A binder for this site on shikimate kinase from Bacillota has to cover nonpolar side chains while accommodating the acidic and basic groups among them, on a surface built from helices and glycine-rich loops. Every binding effect described here, like every structure, was predicted by computation and not measured.

Target sequence: MSSIVLIGFMGAGKTTVGKELVKKGFELIDTDAYIEACEKMSISDIFVQKGEDYFRQAETKALKTLLVQDKQFVISCGGGMPLREENRKLLKKLGMVVYLRIQPETVLARLKGDTTRPLLKGDDSGERVRTLMKQREAHYLSGADFVLDVDQKTSGELAEEIFKEF

Starting minibinder, 65 residues: MEIEVVVERKKSPKLYGLEFRVYQRKDGKWIAFIRLGDKQPLAAVEFDPGDPLPTREQAFEKALQ

Here is the predicted structure of the unmutated complex.
């Protein structure tokens, strides 16, 4: 059975949109939560205690496990999952891959919320975030069957658009 | 690869959704995390033993390399 696969940068609303799709009869899998349950530790602890390579392998293993179950899900992917070509291929085998695209300006506005501290000397964190998002976008686009811009839309509206395309 | 760590956190309380944390491995290396809203880090980078405690700016800079 074909699944709905949600990818995108952090803060794009993947899990929130996934929850709206649950209301339409889908079962939601959050891959980060899935891996945490399998490893019995938080993502941060996995990176610290076992390393990034281990975590990336756990991501690939999770996709392979979901694929052999032959069940229909809404799969909310961790932001780093589409960065590996092997994972992008597995995601397309799982179902329709939807890239939830958030504007860098929206992400950056959230980063500027702390006005109670002196600005960091030499702080060009905004440009660094933009560069990182730009690097990731090529991978998200490569892995996607369908792109939705999430700015100025509710999660309910986004879920409806996804459901219509499915 | 075997990783032994001594967990030492520095969590930034300052930004909406943005979280900065630093851990130290038993080999002395630093692991610096920047997260925005999700469980996965936006950046998760290593620094050599003996370096000063990494800053958020240094973690971003290294993630872009």
């Amino acid at each position: 059975m074909s699944s709905i696969v949600l990818i995108g940068f952090m803060g794009a609303g993947k899990t929130t949109v996934g929850k709206e799709l649950v209301k339409k009869g889908f079962e939601l899998i959050d891959t980060d939560a899935y891996i945490e349950a399998c490893e019995k530790m938080s993502i941060s602890d996995i990176f610290v205690q076992k390393g990034e390579d281990y975590f990336r392998q756990a991501e690939t293993k999770a996709l392979k496990t979901l694929l052999v179950q032959d069940k229909q899900f809404v799969i909310s992917c961790g932001g780093g999952m589409p960065l590996r070509e092997e994972n992008r291929k597995l995601l397309k085998k799982l179902g329709m891959v939807v890239y939830l695209r958030i504007q860098p300006e929206t992400v950056l506005a959230r980063l500027k919320g702390d006005t109670t501290r002196p600005l960091l000397k030499g702080d060009d964190s905004g440009e660094r975030v933009r560069t990182l998002m730009k690097q990731r976008e090529a991978h998200y686009l490569s892995g996607a069957d369908f792109v939705l811009d999430v700015d100025q839309k509710t999660s309910g509206e986004l879920a409806e658009e996804i459901f219509k395309e499915f | 690869m075997e990783i032994e760590v001594v967990v030492e956190r520095k969590k930034s309380p300052k930004l909406y959704g943005l979280e900065f944390r630093v851990y130290q491995r038993k080999d002395g290396k630093w692991i610096a995390f920047i997260r925005l809203g999700d469980k996965q880090p936006l950046a998760a980078v290593e620094f050599d033993p003996g370096d000063p405690l990494p800053t958020r700016e240094q973690a971003f800079e290294k993630a872009l390399q």

Mutations always refer to the binder. Each trial was compared with the parent, meaning the best design up to that point.

Trial 1, p.Leu42Lys/p.Leu64Tyr, was predicted to weaken binding greatly. Leu42, on the fourth strand, had rested against target Phe9, Met10 and Leu132, while Leu64 on the helix had met target Arg128, Thr131 and Leu132. The variant could not be placed reliably. A charge in that nonpolar patch is a plausible cause, although the larger tyrosine may have contributed.

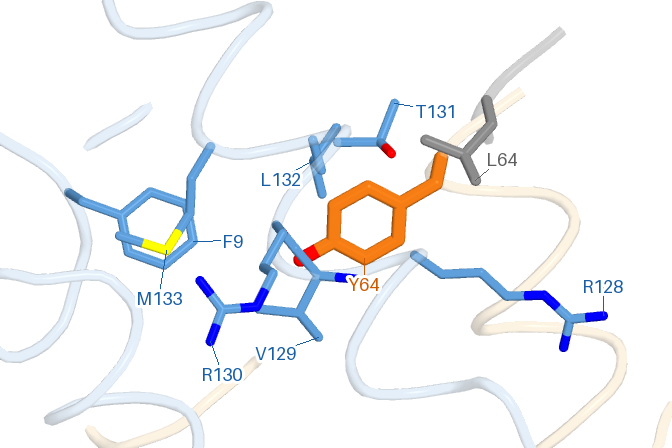
The p.Leu64Tyr change overlaid on the parent's pose, with the old side chain gray, the new one orange, and target residues including Arg128, Thr131 and Leu132 blue. Here and below, any dashes link polar atoms that lie close in one sampled model; the discussion ignores those that don't recur across predictions.

With p.Ala44Trp/p.Phe60Met in trial 2, predicted affinity fell steeply. Ala44 on the fourth strand had sat against target Phe47, and helical Phe60 against target Arg128 and Val129. No dependable complex emerged, so crowding by tryptophan and loss of the flat phenyl surface remained conjectures.

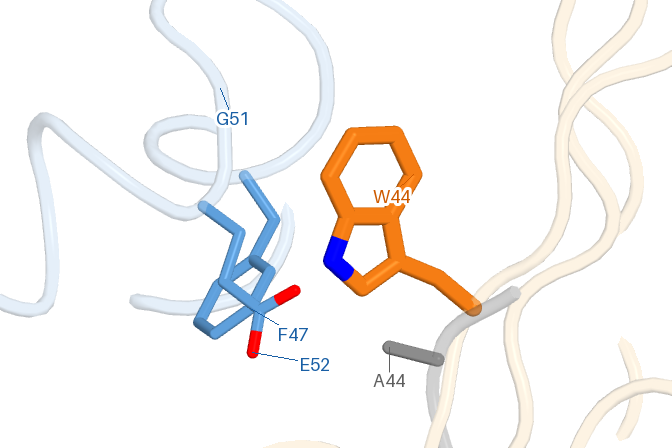
The p.Ala44Trp change beside target Phe47, Gly51 and Glu52.

In trial 3, p.Leu36Phe/p.Lys39Gly underperformed in silico. Both positions lay in one loop, where Leu36 had contacted target Phe9, Met10 and Leu111, and Lys39 had formed a salt bridge with target Glu36. Glycine cannot make that bridge and may have loosened the loop, but the new arrangement was uncertain.

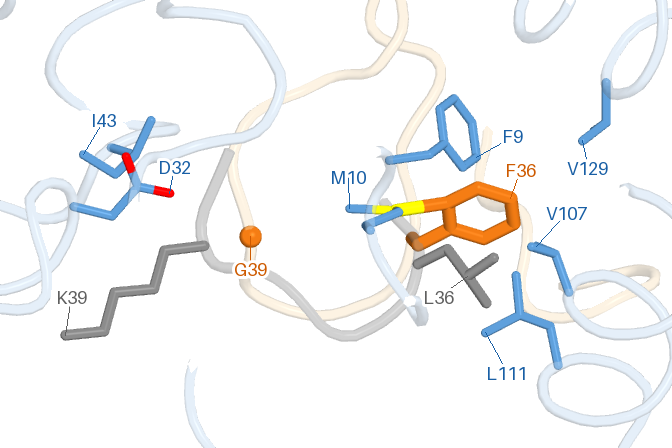
The p.Leu36Phe/p.Lys39Gly pair with target Phe9, Met10, Asp32 and Leu111.

Trial 4 tested p.Lys39Gly/p.Leu42Tyr, which was predicted to be severely damaging. It removed the lysine that had paired with target Glu36 and put a larger, more polar group where leucine had fitted against target Phe9, Met10 and Leu132. Either could have mattered, and the modelling gave no trustworthy geometry.

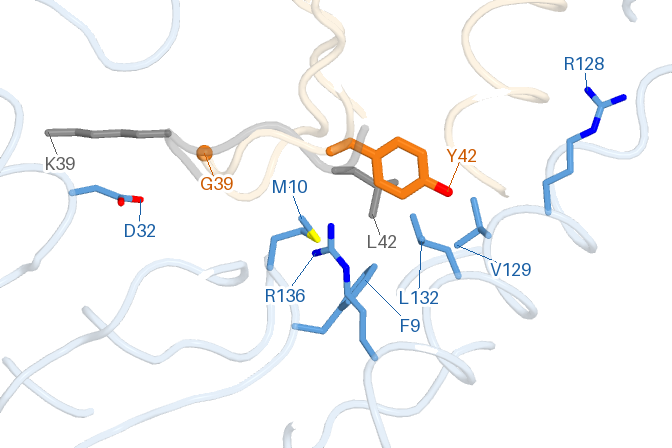
The p.Lys39Gly/p.Leu42Tyr pair overlaid on the parent's pose, near target Phe9, Asp32 and Leu132.

The mutations of trial 5, p.Ile3Glu/p.Gln40Leu, were predicted to diminish binding sharply. Ile3, near the amino terminus, had touched target Gln49. Loop residue Gln40 had hydrogen-bonded to target Asp32, Arg56, Glu59 and the Gly80 backbone. Leucine's side chain cannot serve these polar partners, which suggests an explanation, though the variant's position was unresolved.

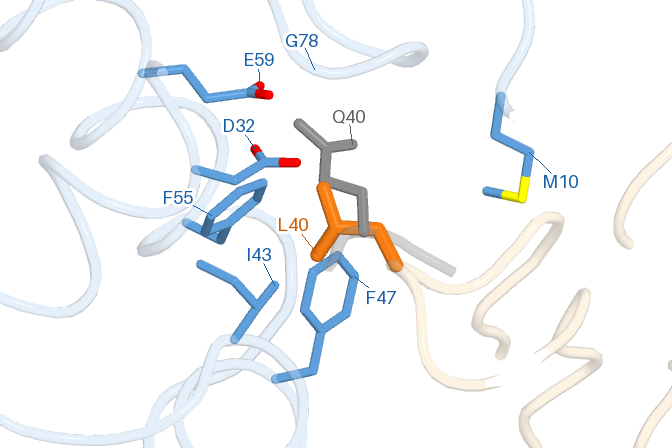
The p.Gln40Leu change among target Asp32, Phe55, Glu59 and Gly78.

Predicted affinity also fell heavily in trial 6, with p.Lys39Glu/p.Phe60Leu. An acid replaced the lysine beside target Asp32 and Glu36, probably turning attraction into repulsion, and the helix lost the ring that had met target Arg128 and Val129. The new contacts could not be established.

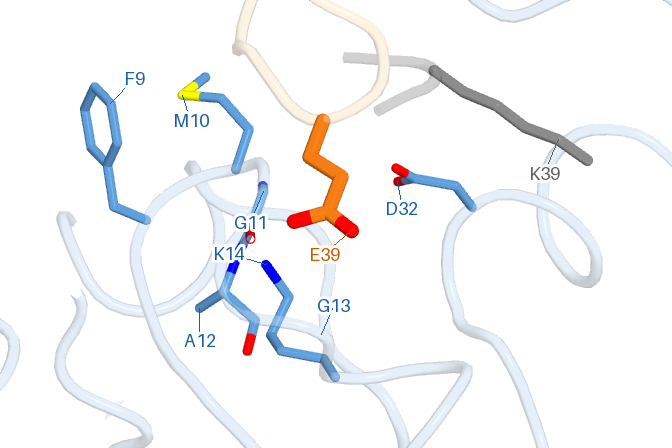
The p.Lys39Glu change overlaid on the parent's pose, with target Met10, Lys14 and Asp32.

Trial 7, p.Lys14Asn/p.Gln40Arg, was predicted to weaken binding. Binder Lys14 had reached from a loop to target Asp114. The Gln40 amide could both donate and accept hydrogen bonds, whereas arginine is a longer, charged donor that may suit this mixed pocket less well. No reliable placement was available to check that idea.

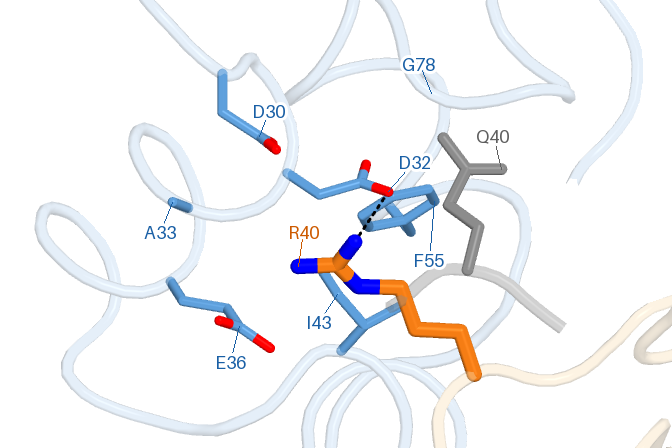
The p.Gln40Arg change near target Asp30, Asp32, Glu36 and Phe55.

Trial 8, p.Phe33Leu/p.Arg35Phe, was predicted to strengthen binding, and the variant became the parent. On the third strand, Leu33 kept phenylalanine's contacts with target Ser44, Phe47 and Val48, while Phe35 settled against Ser44, which arginine had only grazed. Binder Gln40 gained contact with target Phe47, and binder Glu57 no longer lay near the like charge of target Asp123. The strand may have fitted the target helix better, but neither mutation was tested alone.

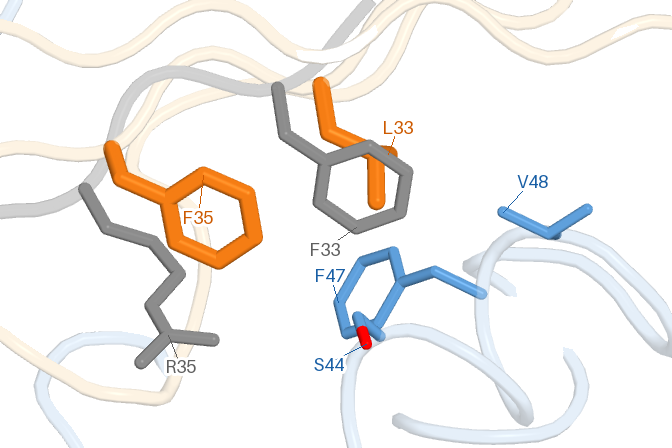
The p.Phe33Leu/p.Arg35Phe pair facing target Ser44, Phe47 and Val48.

In trial 9, p.Ile3Leu/p.Tyr16Pro outperformed the parent in silico and was carried forward. Position 3 gave up a marginal contact with target Gln49. Loop residue Tyr16 had only brushed target Leu111 and Lys112, whereas proline rested on Lys112. Binder Lys14 also gained contacts with target Leu119 and Leu120, including a hydrogen bond to the latter's backbone. Proline may have held the loop in a useful shape.

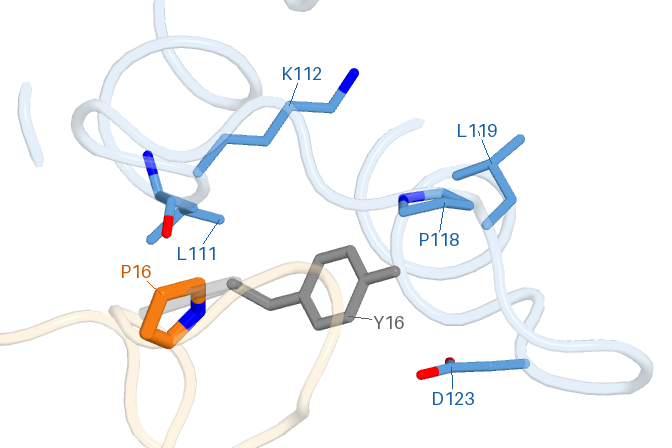
The p.Tyr16Pro change with target Leu111, Lys112 and Leu119.

For p.Arg21Ala/p.Ala63Leu, trial 10, predicted affinity fell markedly. Position 21 on the second strand lost its faint contact with target Ser44, and helical position 63 still only skimmed target Leu132. Binder Phe60, however, lost target Ser125, Val129 and Leu132, suggesting that the cost came indirectly through a shifted helix.

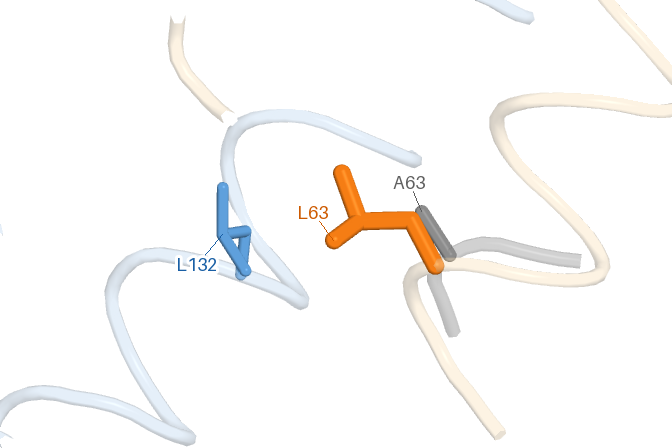
The p.Ala63Leu change beside target Leu132.

Trial 11 combined p.Leu42Tyr/p.Phe60Leu and underperformed badly in silico. Tyr42 added hydrogen bonds to target Gln135 and the Leu132 backbone but left Met10. Where Phe60 had spanned target Ser125, Arg128, Val129 and Leu132, leucine reached only Arg128. Binder Lys14 also let go of target Leu119 and Leu120. The added bonds apparently could not repay the lost packing.

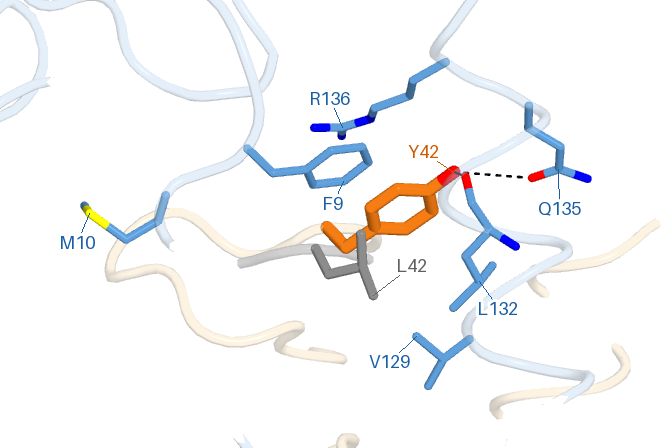
The p.Leu42Tyr change among target Phe9, Met10, Leu132 and Gln135.

In trial 12, p.Phe60Glu/p.Leu64Phe was predicted to diminish binding. Glu60 made a salt bridge with target Arg128 and a hydrogen bond to Ser125, but gave up Val129 and Leu132. Phe64 retained target Arg128 while losing Thr131 and Leu132. This face of the helix seemed to need nonpolar coverage more than charge pairing.

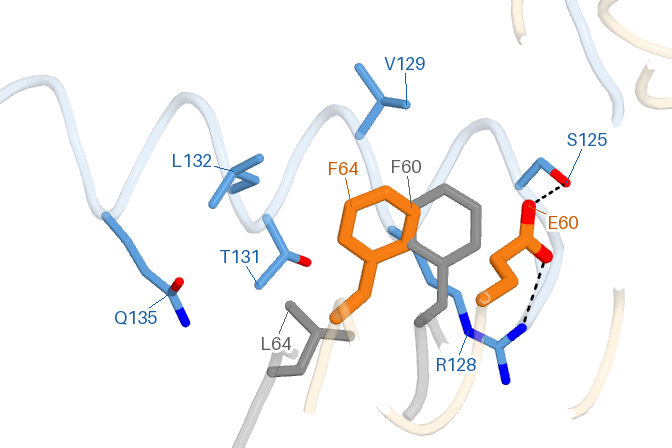
The p.Phe60Glu/p.Leu64Phe pair opposite target Ser125, Arg128, Thr131 and Leu132.

With p.Lys14Gly/p.Arg56Glu in trial 13, predicted affinity rose, giving a new parent. Glycine surrendered lysine's contacts with target Leu119, Leu120 and Asp123 and just grazed Lys112. On the binder helix, Glu56 kept a hydrogen bond to target Ser125 but lost arginine's salt bridge to Asp123. Binder Glu57 gained a bridge to target Arg128, although binder Glu4 approached the like charge of target Asp45. These mixed changes did not clearly explain the gain.

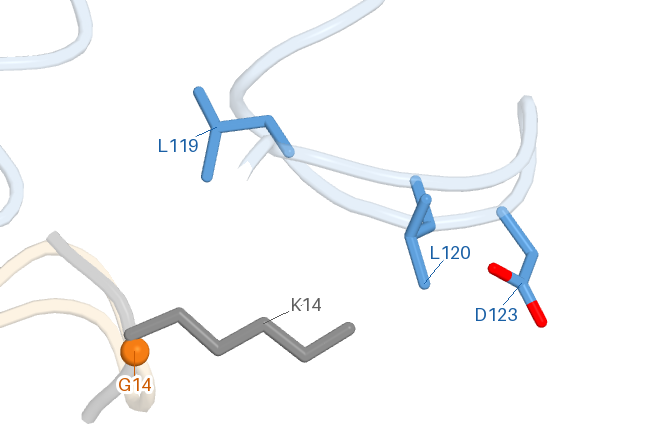
The p.Lys14Gly change near target Leu119, Leu120 and Asp123.

Trial 14, p.Tyr23Phe/p.Leu36Phe, was predicted to be damaging. Position 23 on the second strand still met target Val48. Phe36 kept leucine's contacts with target Phe9, Leu111 and Val129 and added Met10, Val107 and Leu108. Yet binder Gly17 and Arg25 lost hydrogen bonds to the backbones of target Leu111 and Val48, respectively. The larger ring, also present in trial 3, may have displaced its neighbours.

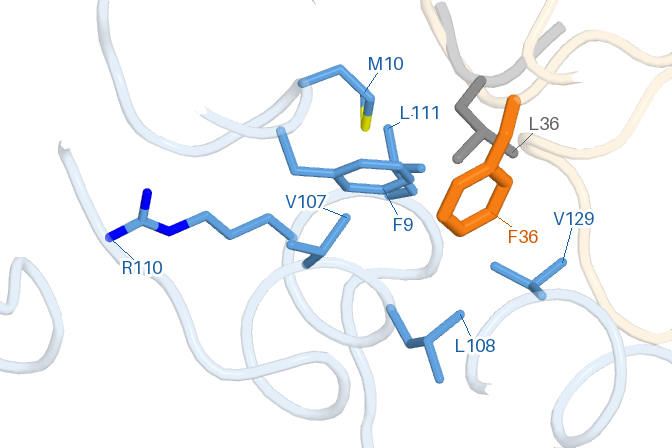
The p.Leu36Phe change among target Phe9, Val107, Leu108 and Leu111.

The p.Gln40Asp/p.Leu42Tyr variant of trial 15 was predicted to weaken binding drastically. Aspartate lost glutamine's hydrogen-bond network and set a negative charge near target Asp32 and Glu36, while binder Lys39 lost packing against Glu36. Tyr42 kept leucine's partners and added hydrogen bonds. The contacts thus pointed toward position 40, although every variant carrying Tyr42 had fared poorly.

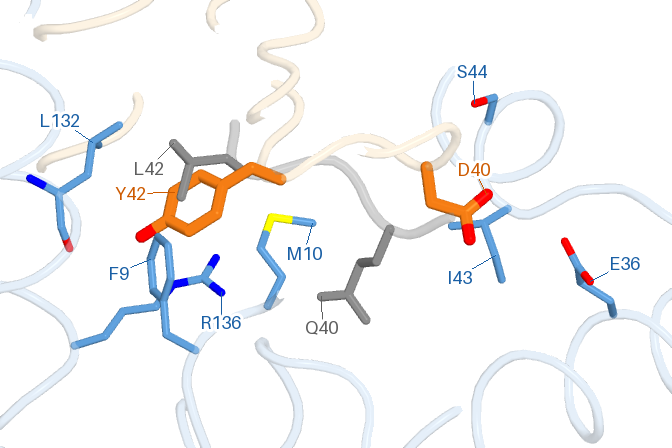
The p.Gln40Asp/p.Leu42Tyr pair with target Glu36, Ile43, Leu132 and Arg136.

In trial 16, p.Ile31Trp/p.Ala63Asp underperformed in silico by a wide margin. Position 31 on the third strand still contacted target Val48, and position 63 stayed at the fringe of target Leu132. Binder Phe60 lost target Ser125 and Val129, and binder Leu64 lost target Arg128. As in trial 10, replacing the small Ala63 may have unsettled the helix.

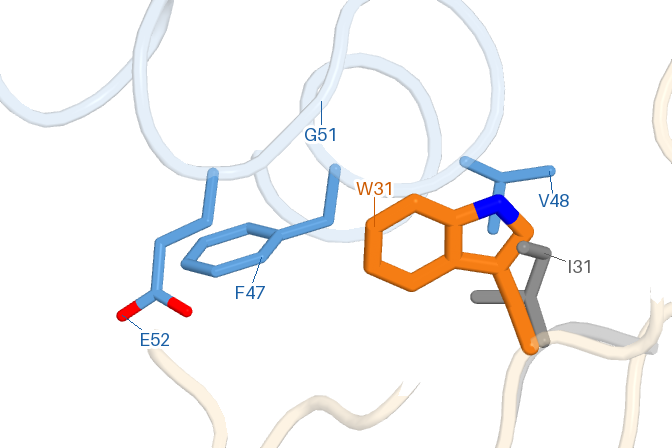
The p.Ile31Trp change beside target Phe47, Val48 and Glu52.

Predicted affinity fell with p.Leu15Asp/p.Leu64Val in trial 17. Loop residue Leu15 had lain against target Leu111, Lys112 and Ser125; aspartate instead hydrogen-bonded to the backbone of target Glu127, Arg128 and Val129. The shorter Val64 kept target Thr131 and traded Arg128 and Leu132 for Gln135. Binder Gly17 lost its bond to target Leu111, and binder Leu42 lost target Met10, so the rearrangement seemingly cost more than it supplied.

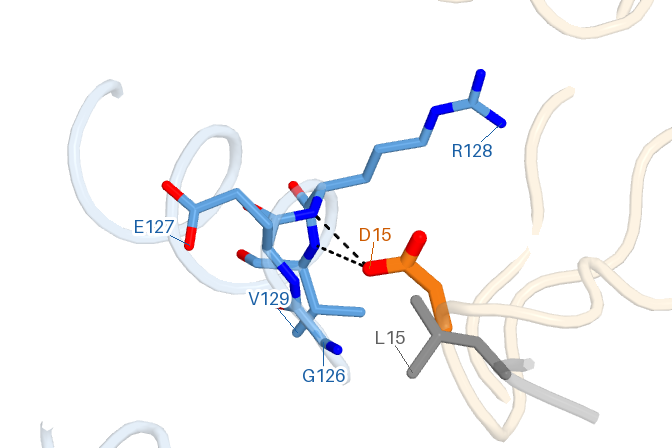
The p.Leu15Asp change, with the parent overlaid on the new pose, near target Gly126, Glu127, Arg128 and Val129.

Trial 18 introduced p.Arg21Glu/p.Asp38Ser and was predicted to be highly damaging. Glu21 had no lasting contact where arginine had brushed target Ser44, and Ser38 scarcely reached target Met10, on which aspartate had rested. In the same loop as Ser38, Lys39 lost target Ile43 and Gln40 lost target Phe47. The original residues may have supported that loop, since their direct contacts hardly explained so large an effect.

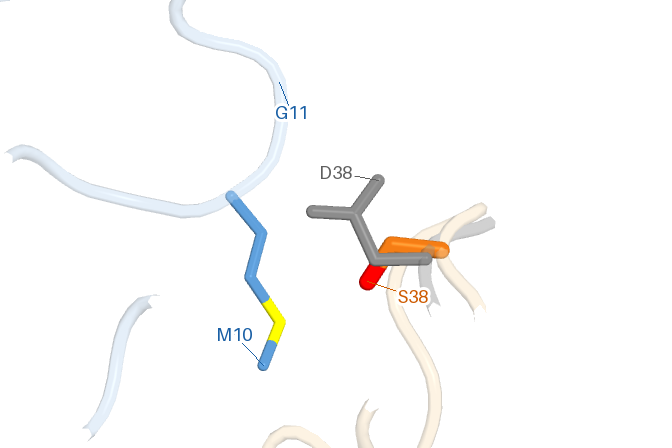
The p.Asp38Ser change beside target Met10 and Gly11.

In trial 19, p.Ile31Met/p.Leu42Asn was predicted to diminish binding. Met31 preserved the contact with target Val48. Asn42 kept the main-chain hydrogen bond to target Arg136 but lost Phe9, Met10 and Leu132, and binder Phe60 slipped from target Ser125 and Val129. A small polar amide was probably poor cover for this hydrophobic patch.

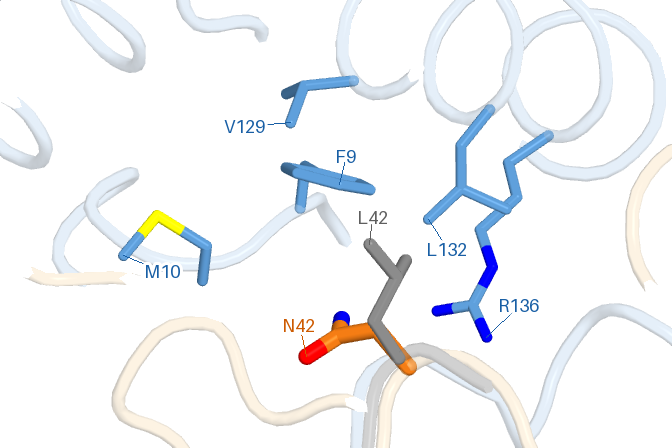
The p.Leu42Asn change among target Phe9, Met10, Leu132 and Arg136.

The best design overall came from trial 13. It carried p.Ile3Leu/p.Lys14Gly/p.Tyr16Pro/p.Phe33Leu/p.Arg35Phe/p.Arg56Glu and far outperformed the starting design in silico, with a confidently modelled interface.

Final sequence: MELEVVVERKKSPGLPGLEFRVYQRKDGKWIALIFLGDKQPLAAVEFDPGDPLPTEEQAFEKALQ

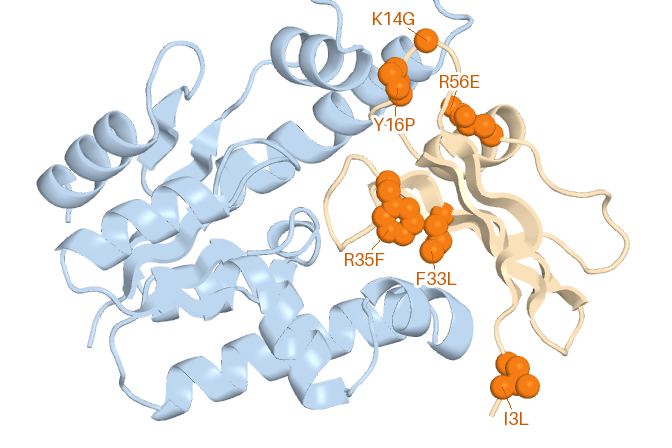
The whole final complex, with the target pale blue, the binder pale orange, and side chains that differ from the start as orange spheres.

Because mutations came in pairs, preferences at single positions are inferences. The predictions favored a neutral amide at binder position 40, bonded to target Asp32, Arg56 and Glu59, beside a lysine at 39 paired with target Glu36. They favored leucines at 36, 42 and 64 and phenylalanine at 60 over the surface formed by target Phe9, Met10, Leu111, Val129 and Leu132. Small alanines at 44 and 63 were best retained, as were Leu15, Arg21 and Asp38. Predicted gains came around this core, from binder Leu33 with Phe35, a loop containing Gly14 and Pro16, and an acidic helix segment facing target Ser125 and Arg128. The predictions disfavored acids at 39 or 40, polar or charged groups at 42, extra bulk at 36, 44 or 63, and new polar contacts bought at the expense of nonpolar packing.